The target was the stage 0 sporulation protein A homolog from Bacillota.

Target sequence: MVKVLIADDQELIRESLKIILDSKPDIEVTDAVSDGLEVIRSVREKRPDIILLDIRMPRLDGVSCTKIIKEGYPDIKIIILTTFDDDEYVFNALKYGASGYLLKGISMDSLVEAINTVYQGQAMINPDIASKVSNFSQNWL

Starting minibinder: PTDVDRLVALIKRYVAKKQAGESTPAERAADEREMRRLIRAIMRDRRLVRELARGAMGMSLDAFVVLVKMMRIVREEEAQ

This is the structural model for those sequences.
């Protein structure tokens, strides 16, 4: 029932996520794409409820992709799922409207729970990431 | 501990050491061979296959990607 688009440039990650999500009867994987321009094409063809979005993708990175998708499709929820390396990427993805920011070290159970939580309208942000966003926002305001 | 328990623990240690920069390519190759041996043993027992499918949900994505990679290699080797 929850329609999920997977976007990550690594084929094994796309396959692994598809295997786990296909095992859940309430989740449908609409597509699995390897770069940010393909995200935009896929959304136009098969509008998802949720995008699992890697930051570091060729042609259009996940932060830019978040901005574009949220401007054109504000109801689509975006969960960033990535290795955590860069405070500026975290801040900008959340600023542009990502509903979740999760590290690839979380369990598959926690990922599925985050999908369901975000689908229900709540945010899912790792505590370490939430601390960085709070400090960064204070400095800007 | 079952072969599933051993496989999951091995993958977790493999990922942790690799991310910490605390393993060599030779050590990783040896661990990968042991993972594939355990996978072959598990695949011969339907009860262990179900146990692995259930245990996979508790794995990190990084660890599950290693499992998927090793399972793909085993399938390719057995198709020859």

All structures and binding effects described here were predicted by computation, and none was measured.

## Mutant 1: E78D

E78, on the binder's fourth helix, had no steady contact with the target. With E78D, the design was expected to bind about as well as before. The shorter aspartate made no steady contact either, and although binder V68 lost touch with target S16, this seemed to matter little. The starting design remained the incumbent, the best so far.

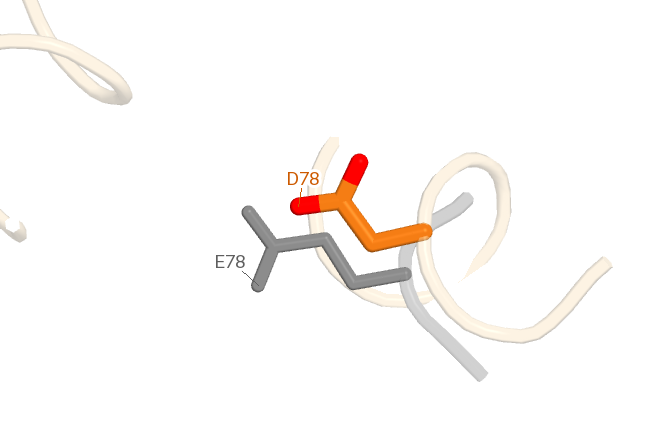
E78D, with the old side chain gray and the new one orange; target residues, blue in other close-ups, are too distant to appear. These views use one predicted model apiece and draw its polar contacts as dashes; only those that persist from model to model count as bonds in the text.

## Mutant 2: V65E

V65E put a charge on helix 4, where valine had rested against target I13. This mutant was expected to be a far weaker binder, and it could not be placed reliably on the target. Burying a carboxylate against a hydrocarbon side chain was probably too costly.

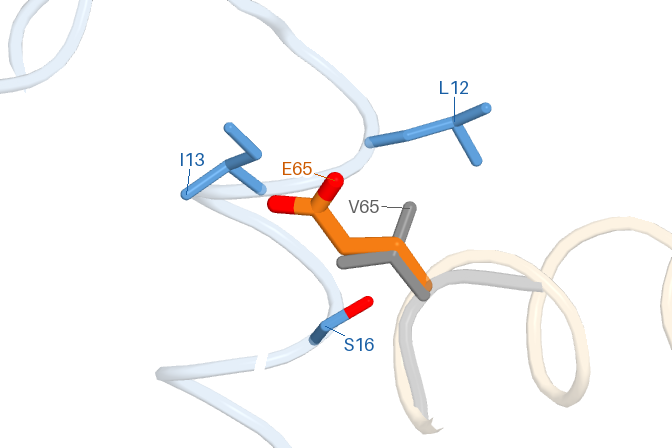
V65E overlaid on the incumbent's pose, beside target L12, I13 and S16.

## Mutant 3: M57L

M57, on helix 3, lay against target I20, K24, M108 and D109, with backbone hydrogen bonds to M108 and D109. M57L was expected to give a weaker binder. Leucine kept those bonds but packed only against I20, suggesting that methionine's longer, flexible chain was needed to span this patch.

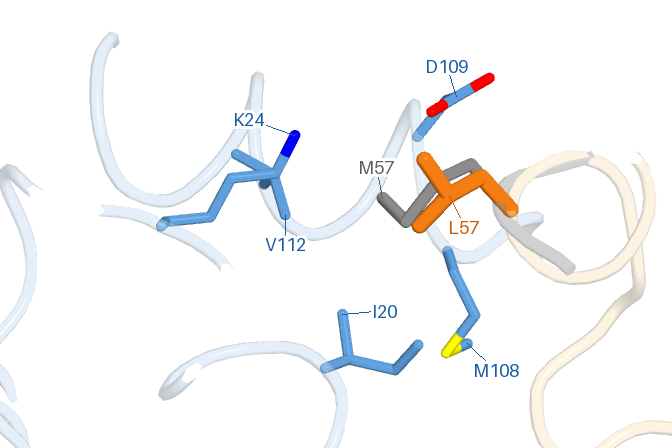
M57L among target I20, K24, M108 and D109.

## Mutant 4: S60A and L61F

S60A altered a loop residue touching target G105. L61F enlarged a helix 4 residue that nestled among target L17, L81, K104 and M108 and formed backbone hydrogen bonds with K104 and I106. Together they were expected to make a weaker binder.

A60 still touched G105. F61 gained target I13, S16 and I20 but lost L81 and the bond to K104, while binder M57 lost target K24. The ring may have been too bulky to sit as leucine had, though neither substitution was tested alone.

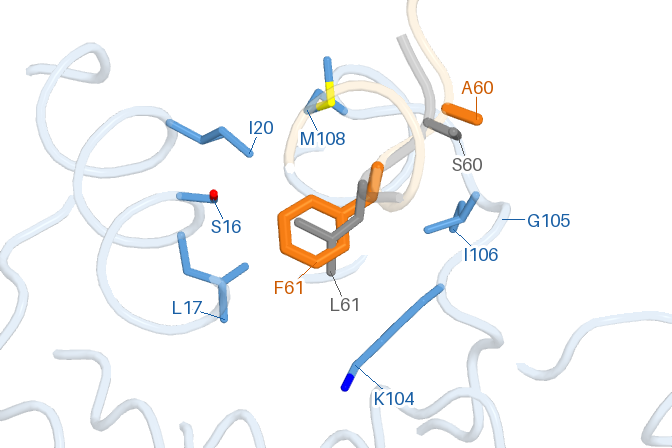
S60A and L61F with target S16, L17, I20, K104, G105 and M108.

## Mutant 5: R6Q

R6Q removed a positive charge from helix 1, at a position with no lasting target contact. Predicted binding was essentially unchanged. Glutamine also stayed out of the interface, and the substitution was not kept.

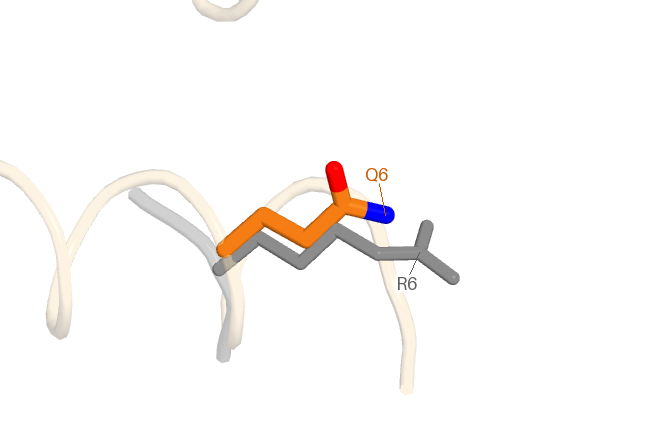
R6Q, with no target residue near enough to show.

## Mutant 6: F64Y

F64Y added a hydroxyl to the helix 4 ring that covered target S16, I19 and I20. The result was expected to be a weaker binder. Tyrosine held on to S16 and I20 but traded I19 for M108, perhaps because accommodating a polar tip shifted the ring on this largely hydrophobic surface.

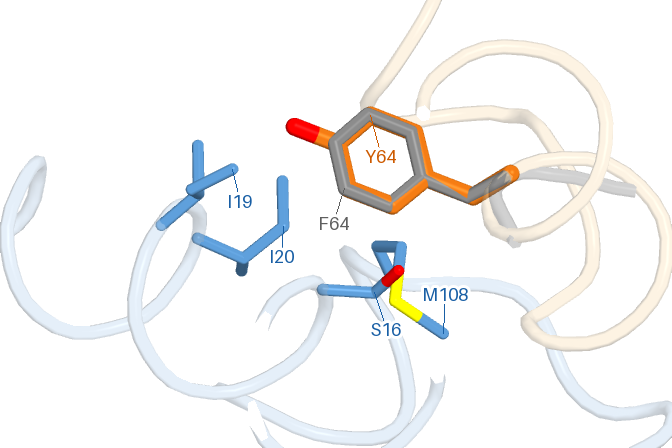
F64Y against target S16, I19, I20 and M108.

## Mutant 7: D62N

D62, on helix 4, leaned on target K104 and shared a backbone hydrogen bond with it. The D62N mutant was expected to be a stronger binder, and it became the incumbent.

Asparagine kept the bond but not the packing. Binder V65 picked up target L12, while binder L61 lost its backbone bond to K104. These shifts did not clearly explain why removing a negative charge beside a lysine helped.

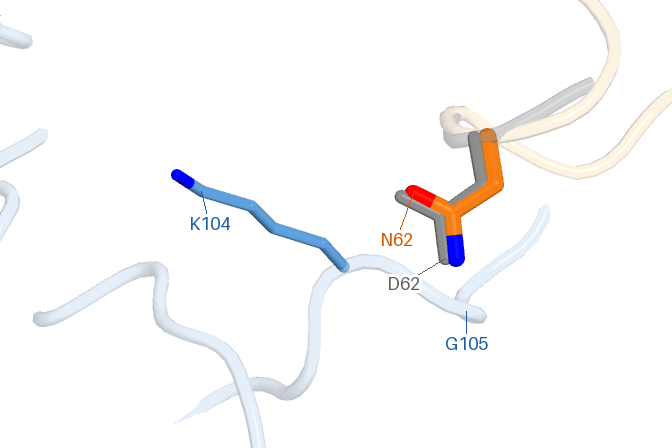
D62N next to target K104 and G105.

## Mutant 8: G55A

G55A added a methyl group on helix 3, where glycine had made no steady target contact. This was expected to be a stronger binder than the incumbent, so G55A was carried forward with D62N.

Alanine did not engage the target either, but binder L61 regained its backbone bond to target K104. Alanine favors helices more than glycine does, so it may have steadied the segment leading into the interface.

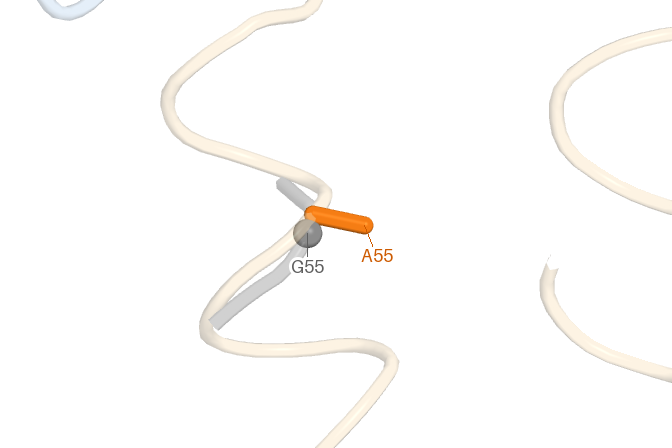
G55A, with no target residue within drawing distance.

## Mutant 9: M57Y and S60E

M57Y replaced the methionine spanning target I20, K24, M108 and D109, and S60E replaced the serine beside target G105. A much weaker binder was expected.

Tyrosine formed a hydrogen bond with target S23 and kept both K24 and the backbone bond to D109, but gave up I20 and M108. E60 still touched G105. Lost hydrophobic packing was a plausible cause, although the added charge could also have contributed.

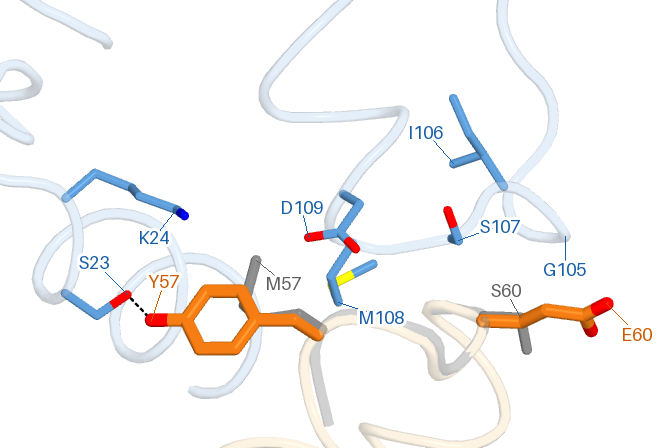
M57Y and S60E near target S23, K24, G105, M108 and D109.

## Mutant 10: F64P and K69V

On helix 4, F64P replaced the ring over target S16, I19 and I20, and K69V shortened the side chain touching target L12. The pair was expected to be a far weaker binder, with no trustworthy bound arrangement. Proline probably both disrupted the helix and left the ring's patch uncovered, but its effect could not be separated from valine's.

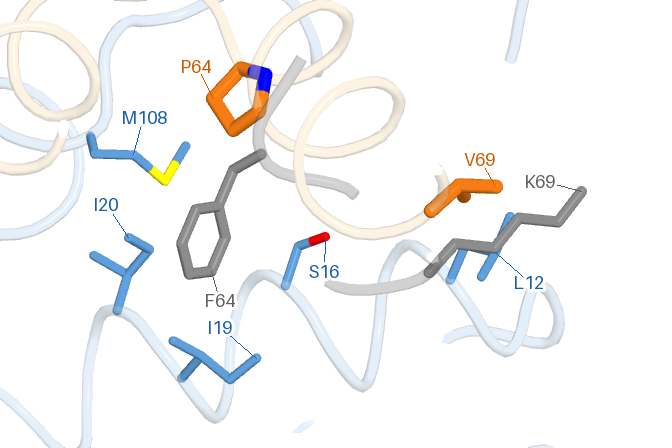
F64P and K69V with target L12, S16, I19 and I20.

## Mutant 11: S60E and R72H

S60E changed the loop contact with target G105, while R72H replaced the helix 4 arginine that formed salt bridges with target E11 and E15. This mutant was expected to bind much more weakly, and its position on the target was uncertain.

Histidine is shorter than arginine and mostly neutral, so it would be a poor partner for those glutamates. However, S60E had also appeared in mutant 9 and may have been harmful itself.

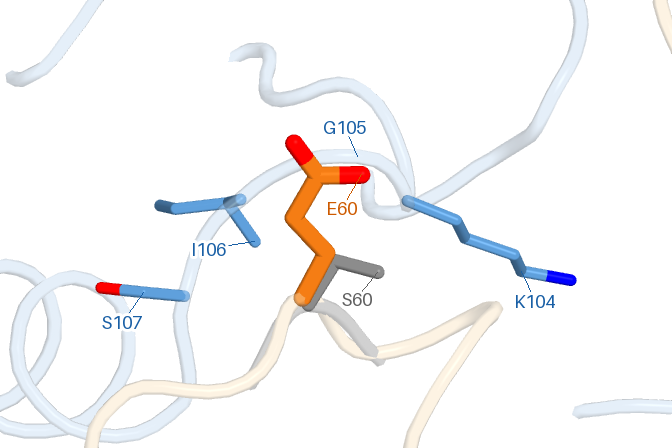
S60E beside target K104, G105, I106 and S107.

## Mutant 12: I42V

I42V trimmed a helix 2 residue that lacked any consistent target contact. The mutant was expected to be neither a stronger nor a weaker binder, and the incumbent stayed. Valine also sat outside the interface, and the fold apparently tolerated it.

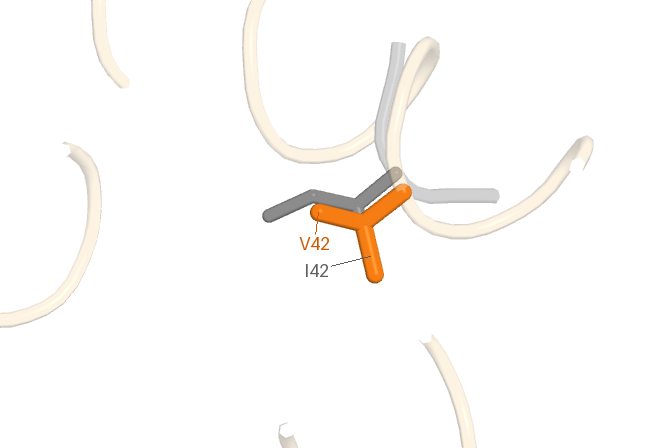
I42V, too far from the target for its residues to appear.

## Mutant 13: L61I

L61I moved the branch point of the side chain seated among target L17, L81, K104 and M108. It was expected to yield a weaker binder.

Isoleucine preserved the backbone bonds and gained packing against target I106, but lost L17. Binder M57 also lost target K24 and its backbone bond to M108. Since leucine and isoleucine match in size and are both hydrophobic, the pocket appeared to select for shape.

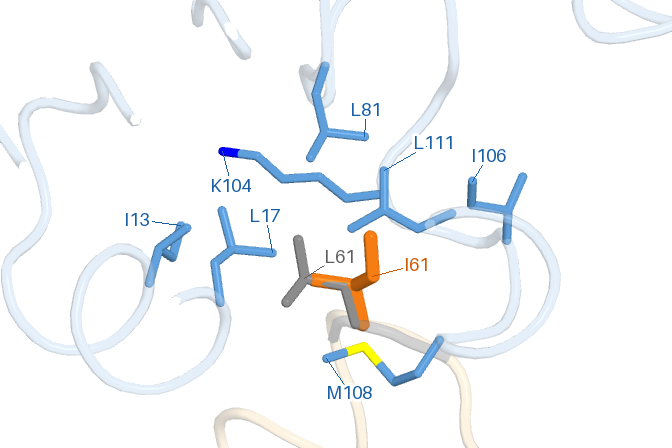
L61I among target L17, L81, K104, I106 and M108.

## Mutant 14: V68T

V68, on helix 4, touched target E15, S16 and I19, and V68T exchanged one of its methyl groups for a hydroxyl. The mutant was expected to be a weaker binder. Threonine kept E15 and hydrogen-bonded to S16, but lost I19. The new bond probably failed to repay the lost packing and the cost of taking a hydroxyl out of water.

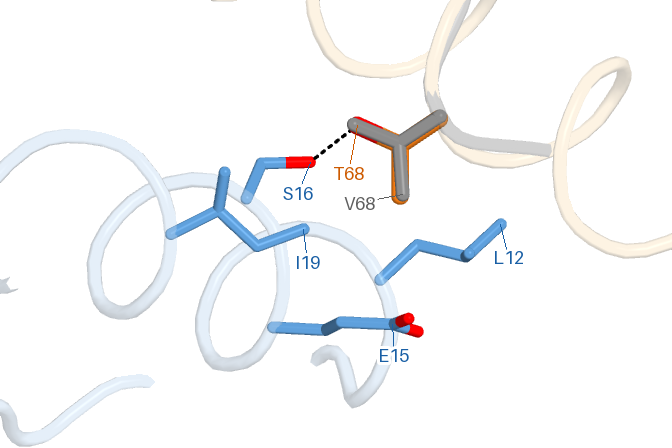
V68T, with the incumbent overlaid on the new pose, near target E15, S16 and I19.

## Mutant 15: F64Q

F64Q put a polar amide in place of the ring covering target S16, I19 and I20. A far weaker binder was expected, and no convincing complex emerged. Alongside the milder setback with tyrosine, this suggested that the patch favored a broad, nonpolar side chain.

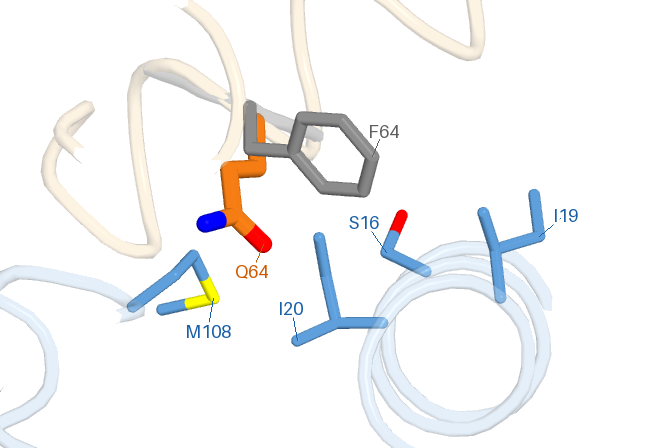
F64Q overlaid on the incumbent's pose, with target S16, I19, I20 and M108.

## Mutant 16: R46P and A53K

R46P and A53K changed helix 3 positions that had no steady contact with the target. The combination was expected to be a stronger binder, and both substitutions joined the incumbent.

Neither new residue engaged the target, so contacts offered no explanation. Proline can suit the beginning of a helix and lysine an exposed surface, but either substitution, or both, might have been responsible.

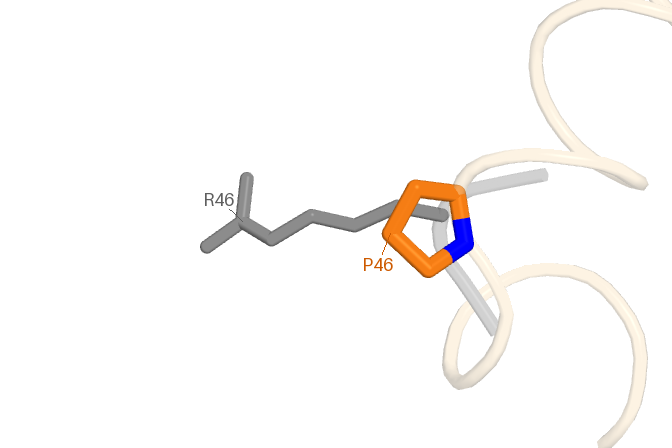
R46P, with no target residue close enough to draw.

## Mutant 17: L61D and F64A

L61D put a charge at the position surrounded by target L17, L81, K104 and M108, while F64A removed the ring over target S16, I19 and I20. This mutant was expected to be a much weaker binder and had no dependable placement. Burying aspartate and losing the ring's packing were both likely penalties, in unknown proportions.

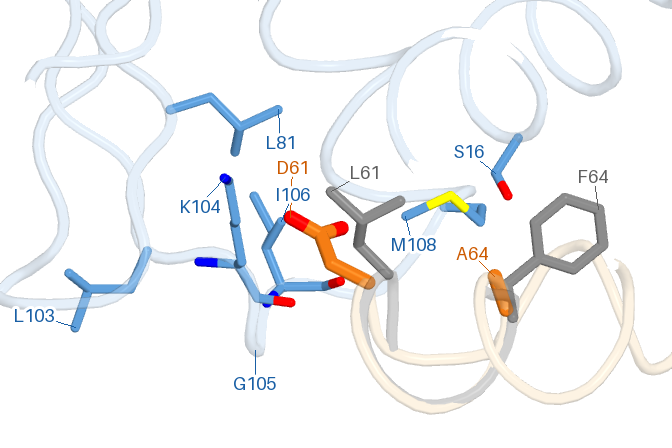
L61D and F64A overlaid on the incumbent's pose, near target S16, L81, K104 and M108.

## What the predictions favored

The best design was mutant 16, carrying R46P, A53K, G55A and D62N. It was expected to be a far stronger binder than the starting design, and its interface was modelled with confidence.

Final sequence: PTDVDRLVALIKRYVAKKQAGESTPAERAADEREMRRLIRAIMRDPRLVRELKRAAMGMSLNAFVVLVKMMRIVREEEAQ

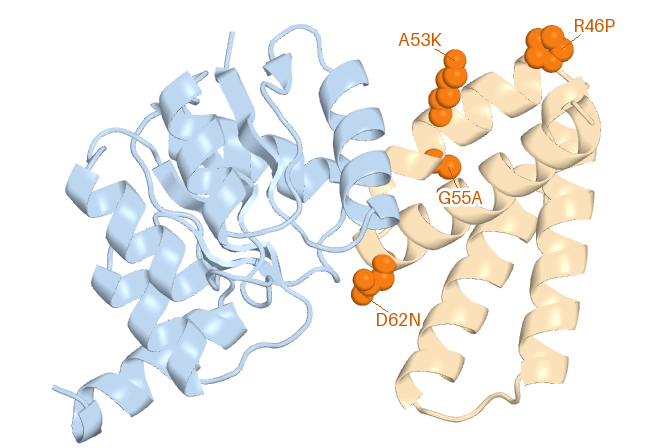
The final complex, with the target pale blue, the binder pale orange and side chains changed from the start shown as orange spheres.

The predictions favored a closely fitted hydrophobic center on the binder. That meant a flexible methionine at 57 reaching target I20 and M108, leucine at 61 against target L17 and L81, and phenylalanine at 64 over target I19 and I20. Small nonpolar valines at 65 and 68 met target I13 and I19, respectively.

Around this center, the backbone of binder residues 57, 59, 61 and 62 hydrogen-bonded to the target's K104 to D109 stretch, and neutral asparagine was preferred to aspartate at 62. Binder R72 paired with target E11 and E15, making a long, positive side chain a reasonable choice there, though its contribution was never isolated.

The other predicted gains came from helix 3 positions outside the interface, possibly by supporting the fold. At the center, the predictions favored keeping the original side chains and avoiding added charge, polar groups and even conservative changes of shape.